# Reading a nanobody interface, mutation by mutation

The starting design is a nanobody that sits against the strands, loops and a helix of a putative methylmalonyl-CoA epimerase from the Terrabacteria group. Structures and outcomes here are computed rather than measured, so take every binding effect as a prediction.

Target: MFDAQRVVQIGVVVKNLDEAMQYYAENFGMGPFALMDSDVAAANYYGQRRPQHNRIALCRLGPVVFELIECLSGDCVHADYLKEHGEGVDHICFQVDNLEEEIKAFEARGFRYIEGDEREGFAYIDGDKVGGMKIEMVDYDMMAFYEKLLEEQNEGKE

Starting nanobody: QVKLEESGGGLVQAGGSLRLSCAASGSIDYLLTMGWFRQAPGKEREFVADIDLKTGDTYYADSVKGRFTIYRDNYKNTVYLQMNSLKPEDTAVYYCNAFDFLYRTSYWGQGTQVTVSS

The predicted pose of the binder on its target:
Amino acid sequence: MFDAQRVVQIGVVVKNLDEAMQYYAENFGMGPFALMDSDVAAANYYGQRRPQHNRIALCRLGPVVFELIECLSGDCVHADYLKEHGEGVDHICFQVDNLEEEIKAFEARGFRYIEGDEREGFAYIDGDKVGGMKIEMVDYDMMAFYEKLLEEQNEGKE
Amino acid sequence: QVKLEESGGGLVQAGGSLRLSCAASGSIDYLLTMGWFRQAPGKEREFVADIDLKTGDTYYADSVKGRFTIYRDNYKNTVYLQMNSLKPEDTAVYYCNAFDFLYRTSYWGQGTQVTVSS
Repeated sequence: MFDAQRVVQIGVVVKNLDEAMQYYAENFGMGPFALMDSDVAAANYYGQRRPQHNRIALCRLGPVVFELIECLSGDCVHADYLKEHGEGVDHICFQVDNLEEEIKAFEARGFRYIEGDEREGFAYIDGDKVGGMKIEMVDYDMMAFYEKLLEEQNEGKE
Repeated sequence: QVKLEESGGGLVQAGGSLRLSCAASGSIDYLLTMGWFRQAPGKEREFVADIDLKTGDTYYADSVKGRFTIYRDNYKNTVYLQMNSLKPEDTAVYYCNAFDFLYRTSYWGQGTQVTVSS
């Protein structure tokens, strides 16, 4: 069963990742940022295998991970958000125990599974977009993922 | 970083078969999938097939279902694409692709030419 207390991430779509990281670091002390050059050759987007290329930055924000996303090319729900709304809070993410079961449960309630990859362990669902946001679900420990990614990047720089 | 080395391309008559291979080396601990894309002259690169390196589950483009088979040798970090009943429209450069879960990024081989003569 979905548990809203298992919130793990807030995701924000921005036009320029470097400028956004600098803004949050300088004004609010947020960081360190772990970076991903998300270059997916065949992502599942509305049931179609589509390329997408995004730059993503993650940092700790209290008990959750703060995610900044810059869309570079291809098809993804974040690019759709940017086109429709400009910059803003794109989604809130929750950890679930069984991603496939939760996707099916939400679809039975009229939500759409709009982007995801069960092999990667994530899914975006979309209902009436109350407040302009999507809901994301992941089946892994988001904070541990951030910490591992940051660790690997720091070791690569030494 | 991940290095991909493809082999097995060549010239074959329509109706024939070829087997491509792709070996992954380097920082491969977080690879989630490996697979193949192809690009014919003047066309966009298109998905052909991939395999989940954890589960062995496979996925195929509709244009190759029933003719192509992807499979893996886990000990060698190598993926194979068996291409049967080849058609002239299968002519393309075939690129190995590996997807890294941690960095969420793709790595590409340099490509191998497959030419199917009528």

Numbering is sequential along each chain, not an antibody scheme. The binder's CDR3 loop runs beside target residues 36–40 and reaches the helix bearing F145. CDR2 faces target R49 and R119, CDR1 touches target K148 and E120, and the framework covers target A41 and A42. All mutations are in the binder.

## 1. Y103Q/R104Y

Q: Quick check on Y103Q/R104Y: predicted gain, loss, or wash?

A: A large loss. In CDR3, Y103 lies against target L149 and Q153, while R104 hydrogen-bonds to target S38 and forms a salt bridge with E120. Tyrosine cannot supply that charge, a plausible cause, though the candidate has no reliable pose to inspect.

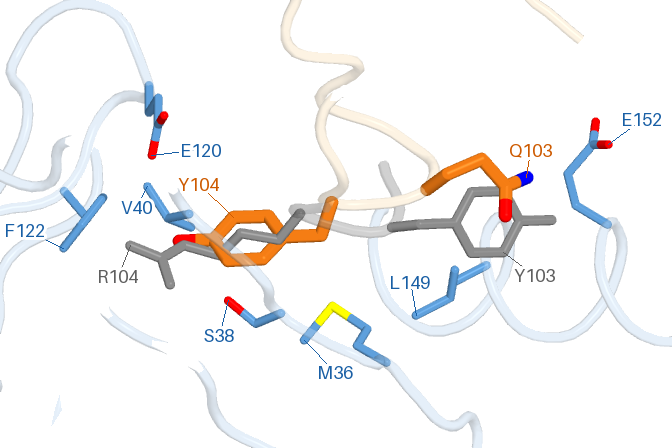
Y103Q/R104Y near target S38, E120 and L149, with old side chains gray, new ones orange and target residues blue. Here and below, any dashes link polar atoms that lie close in one sampled model; the text counts only contacts that most of the models share.

## 2. N97D/S106N

Q: Is N97D/S106N predicted to be the better binder?

A: Yes, and it becomes the running best. At position 106 in CDR3, asparagine keeps the main-chain pairing with target D39 and hydrogen-bonds to A41's backbone, where serine bonded to D39's. The longer reach may help. N97 only grazes target A41 and D97 makes no lasting contact, but the two mutations share the credit.

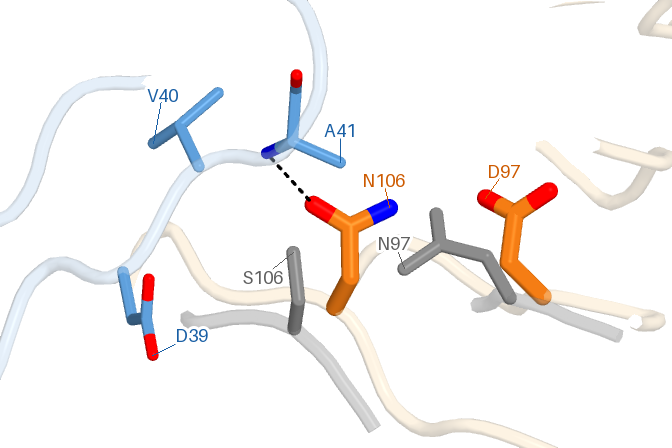
N97D/S106N beside target D39, V40 and A41.

## 3. L32S/L102F

Q: Would L32S/L102F likely compromise the binder's hold?

A: Unlikely; the predicted hold stays about the same, and the running best stands. In CDR1, S32 keeps leucine's contact with target R119 but loses E120. F102 adds target K148 to its helix contacts, while binder Y30 lets go of it. Gains and losses may cancel.

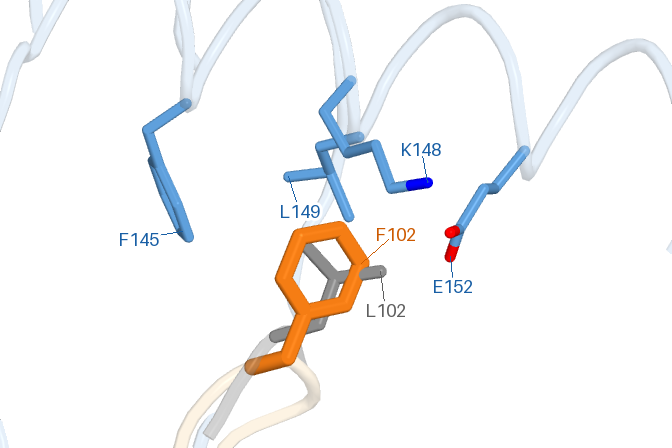
L102F against target F145, K148, L149 and E152.

## 4. F99I/N106W

Q: After F99I/N106W, is the binder expected to bind more or less avidly?

A: Far less avidly, with no dependable pose. CDR3's F99 rests against target V40 and E120, and N106 bonds to the target backbone. Isoleucine may cover less surface, or tryptophan may be too bulky.

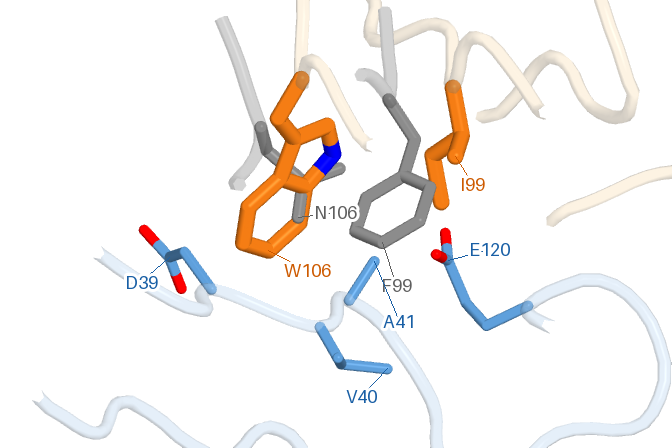
F99I/N106W near target D39, V40, A41 and E120.

## 5. L102M/T105I

Q: What is the predicted verdict on L102M/T105I: help, hindrance, or neither?

A: A hindrance. M102 stays on the target helix, trading E152 for K148. Isoleucine lacks the hydroxyl of T105, and the hydrogen bond to target D39's backbone disappears. A greasy side chain probably suits this acidic stretch poorly, though binder R104 also loses a bond to target Q52.

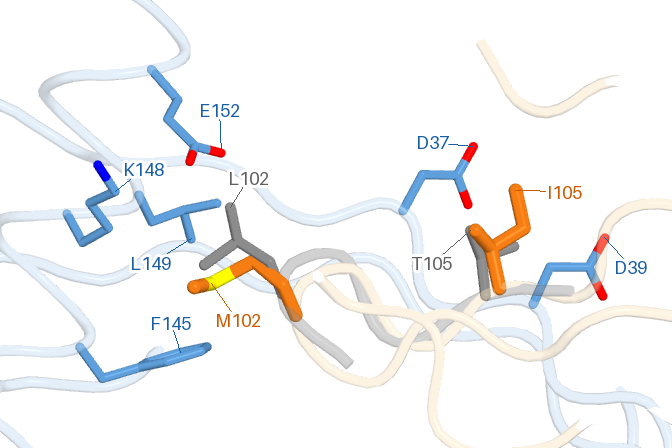
L102M/T105I near target D37, D39, F145 and K148.

## 6. D50Y/T105R

Q: Is D50Y/T105R predicted to lose or gain affinity?

A: It loses a great deal, and its placement is uncertain. CDR2's D50 forms salt bridges with target R49 and R119, which neutral tyrosine cannot. Arginine may also be too long to replace T105 against the target backbone.

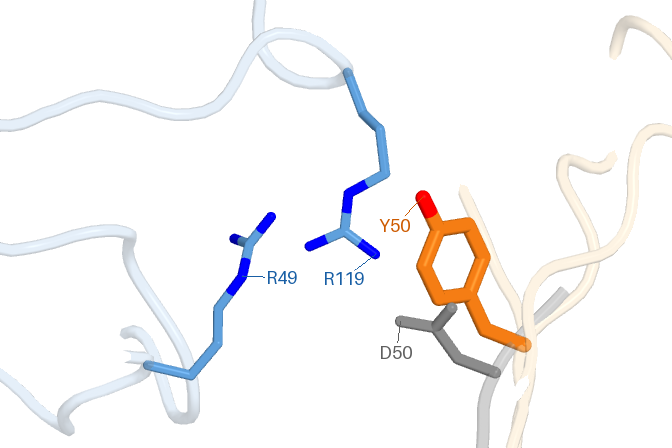
D50Y beside target R49 and R119.

## 7. R104L/T105K

Q: Gain, loss, or wash for R104L/T105K in the prediction?

A: A large loss, without a settled pose. R104 lies along target M36, V40 and F122 while pairing with E120. Leucine offers hydrophobic surface but no charge, probably only half the job. Lysine also replaces the compact T105.

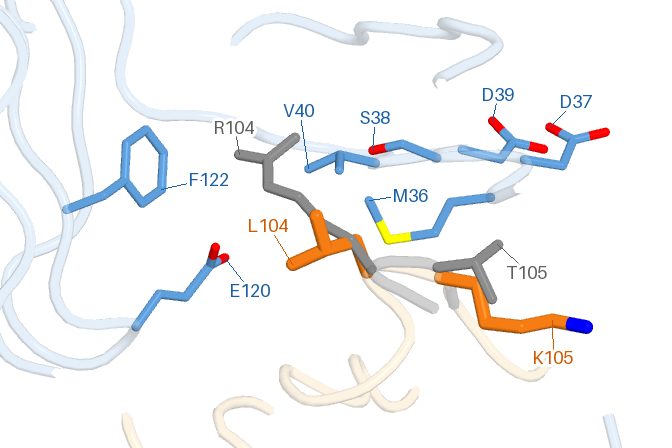
R104L/T105K near target M36, D39, V40, E120 and F122.

## 8. Y59K/R104S

Q: Should we expect Y59K/R104S to bind better?

A: No, it is predicted worse. The binder adopts a different pose, with S104 meeting target M30 and G31, which suggests that arginine anchors the original one. Position 59 in CDR2 has no stable contact before or after.

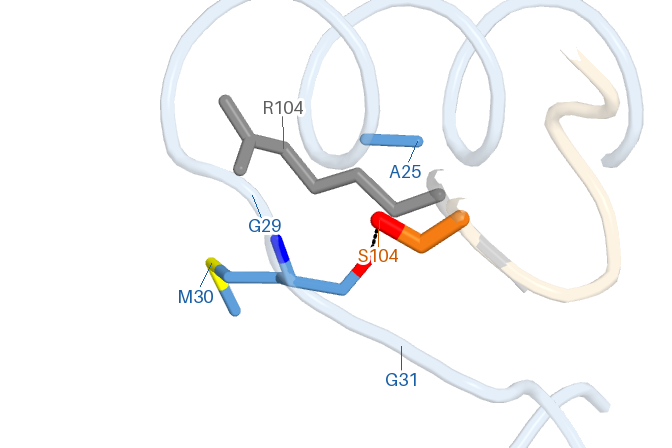
R104S near target M30 and G31, with the old binder laid onto the new pose.

## 9. D52Y/T55E

Q: Is D52Y/T55E likely to loosen the grip?

A: Unlikely; the predicted grip tightens, and this becomes the running best. In CDR2, D52 only brushes target R119 and T55 makes no lasting contact. Y52 now lies against target D117 and R119 and hydrogen-bonds to R49 and D117, while E55 meets R119. Binder D57 takes over D50's salt bridge to that arginine, and binder Y59 bonds to target G47's backbone. Aromatic and acidic groups plausibly suit this arginine-rich patch.

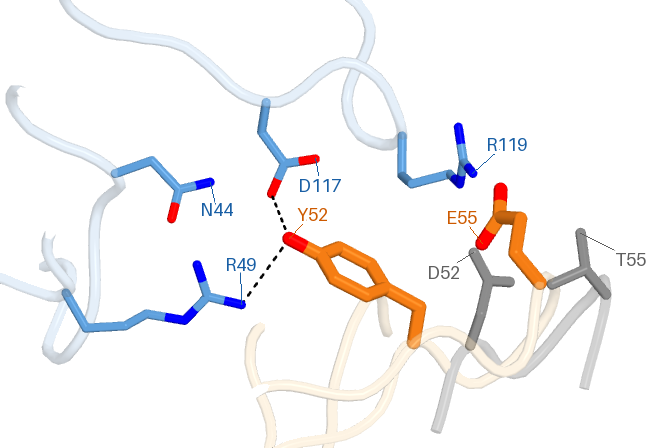
D52Y/T55E beside target R49, D117 and R119.

## 10. L32V/Y59F

Q: Does L32V/Y59F bind more or less avidly in the model?

A: Much less avidly. The shorter V32 hardly reaches target R119 and E120. F59 still leans on target R49 but, lacking a hydroxyl, loses the bond to G47. Serine was tolerated at 32 earlier, so suspicion falls on the hydroxyl, without proof.

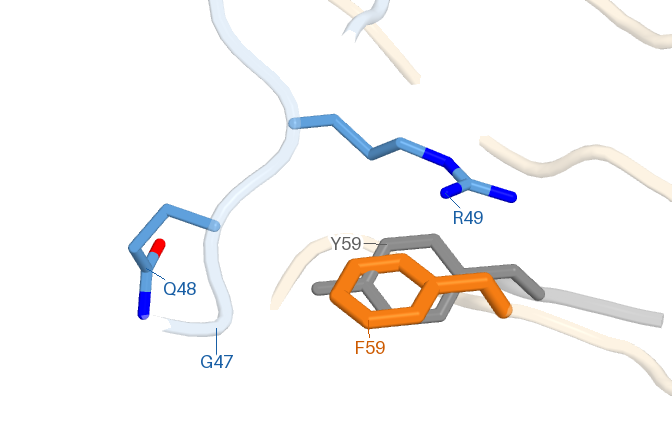
Y59F beside target G47, Q48 and R49.

## 11. Y59T/N106Y

Q: Would you expect Y59T/N106Y to help, hinder, or do neither?

A: It is predicted to hinder badly, leaving no trustworthy pose. Threonine removes the ring lying against target R49, and tyrosine replaces the asparagine bonded to target A41. As with tryptophan, position 106 may lack room for a ring.

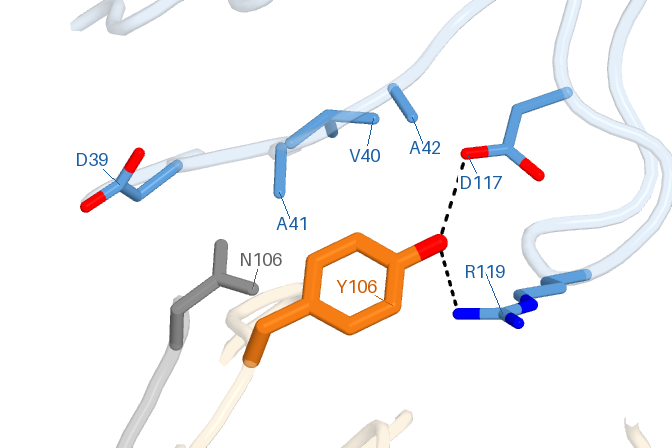
N106Y near target D39, V40, A41 and A42.

## 12. D57E/Y59T

Q: Does computed affinity rise or fall with D57E/Y59T?

A: It falls. E57 keeps the charge but loses the salt bridge to target R119, so geometry seems to matter. T59 loses the bond to target G47 and only skims R49 and R119. This loss is milder than the previous one, which also carries Y59T, pointing to N106Y as an extra burden there.

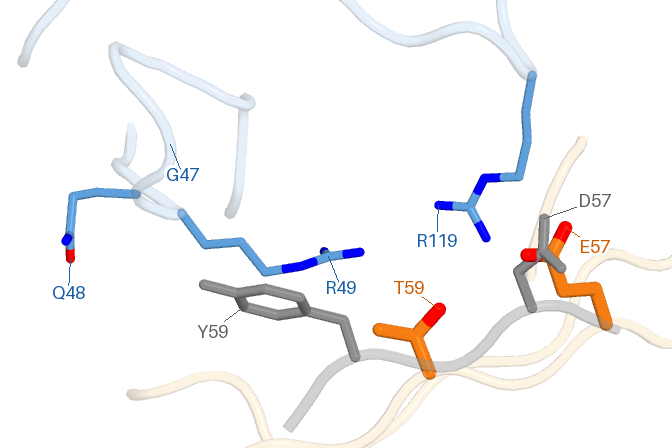
D57E/Y59T near target G47, R49 and R119.

## 13. Y30F/D50N

Q: Y30F/D50N: an expected gain, loss, or wash?

A: A large loss. F30 gives up tyrosine's contact with target K148, and neutral N50 drops the salt bridge to target R49. Binder Y59 also releases target G47. Candidate 3 lost Y30's contacts without an overall penalty, so the missing charge is the likelier cause.

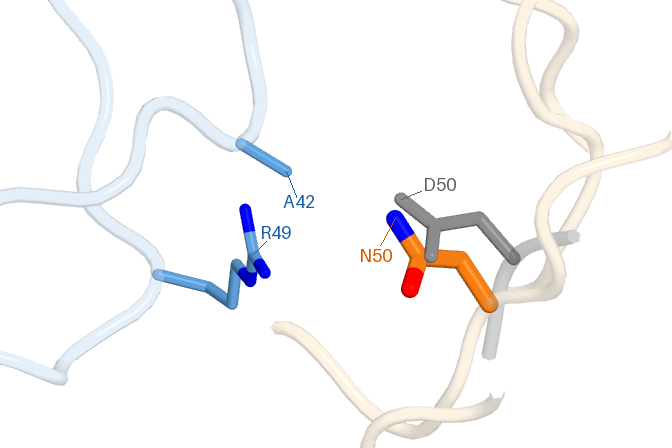
D50N near target A42 and R49.

## 14. L102E/R104N

Q: Do the predictions make L102E/R104N the better binder?

A: No, far worse, with no convincing pose. Glutamate puts a charge where leucine touches target F145. Asparagine can hydrogen-bond, but lacks the length and charge that R104 brings to target E120.

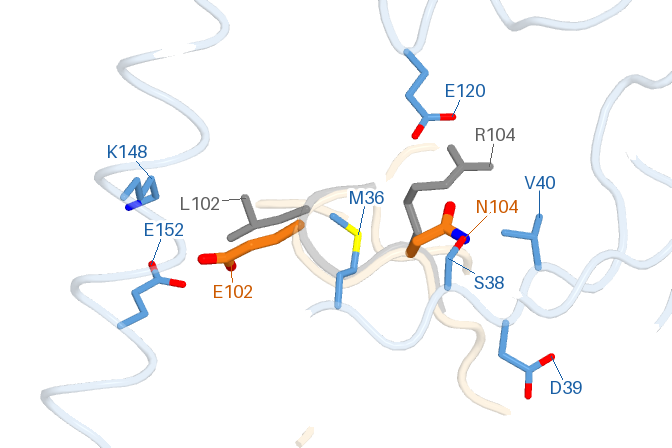
L102E/R104N near target S38, E120 and K148, with the variant laid onto the earlier design's pose.

## 15. Y59E/R104I

Q: Would Y59E/R104I probably weaken the hold?

A: Yes, severely in the prediction, and the pose is unresolved. Glutamate might seem a match for target R49, but it sacrifices Y59's ring and hydroxyl. Isoleucine, like leucine, cannot replace R104's salt bridge.

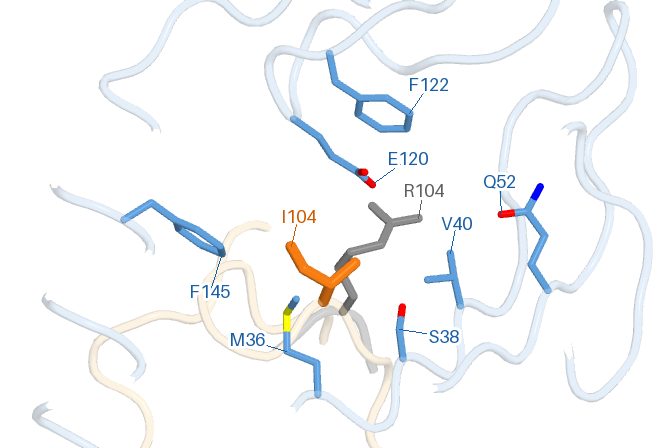
R104I near target M36, S38, E120 and F122.

## 16. F101P/T105N

Q: With F101P/T105N, is modelled binding more or less avid?

A: More avid, and both mutations are kept. P101 touches target E120 as phenylalanine did, and N105, like threonine by this stage, only grazes target D39. The contacts do not explain the gain, though proline may stiffen CDR3.

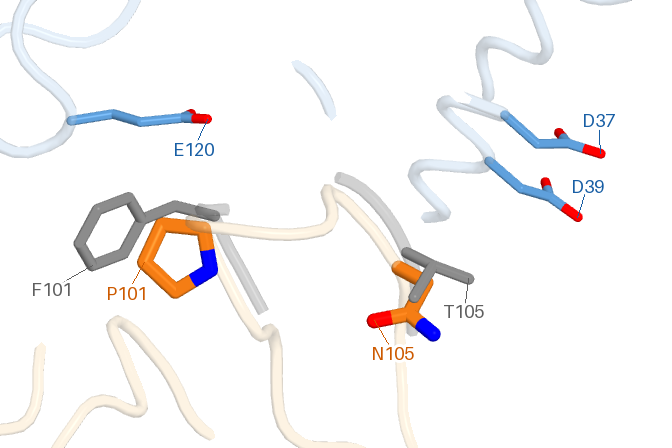
F101P/T105N near target D37, D39 and E120.

## The finished design

Candidate 16 is the overall best, carrying N97D/S106N, D52Y/T55E and F101P/T105N. Its interface is modelled confidently, and it is predicted to bind far better than the start.

Final nanobody: QVKLEESGGGLVQAGGSLRLSCAASGSIDYLLTMGWFRQAPGKEREFVADIYLKEGDTYYADSVKGRFTIYRDNYKNTVYLQMNSLKPEDTAVYYCDAFDPLYRNNYWGQGTQVTVSS

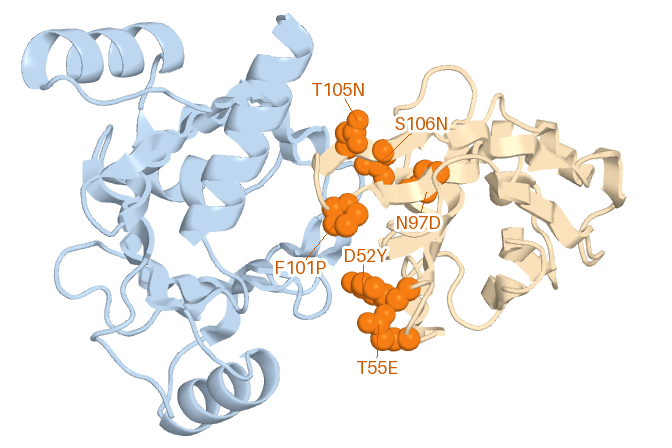
The final complex, with the target pale blue, the binder pale orange and side chains that differ from the start as orange spheres.

## What this target wants

Mutations come in pairs here, so single-position preferences are inferences. Along target residues 36–41, the predictions favor binder R104, whose stem lies on hydrophobic residues while its charge pairs with target E120. Beside it they favor modest polar side chains, asparagine at 105 and 106, with F99 against target V40 and proline at 101. Binder F37, F47 and W108 cover target A41 and A42.

Around target R49 and R119, they favor acids at binder positions 50, 55 and 57, with hydrogen-bonding tyrosines at 52 and 59. Contacts with the target helix appear more negotiable.

They disfavor replacing binder R104 or Y59, neutralizing D50, lengthening D57, putting large rings at 106, or placing greasy or long basic side chains at 105.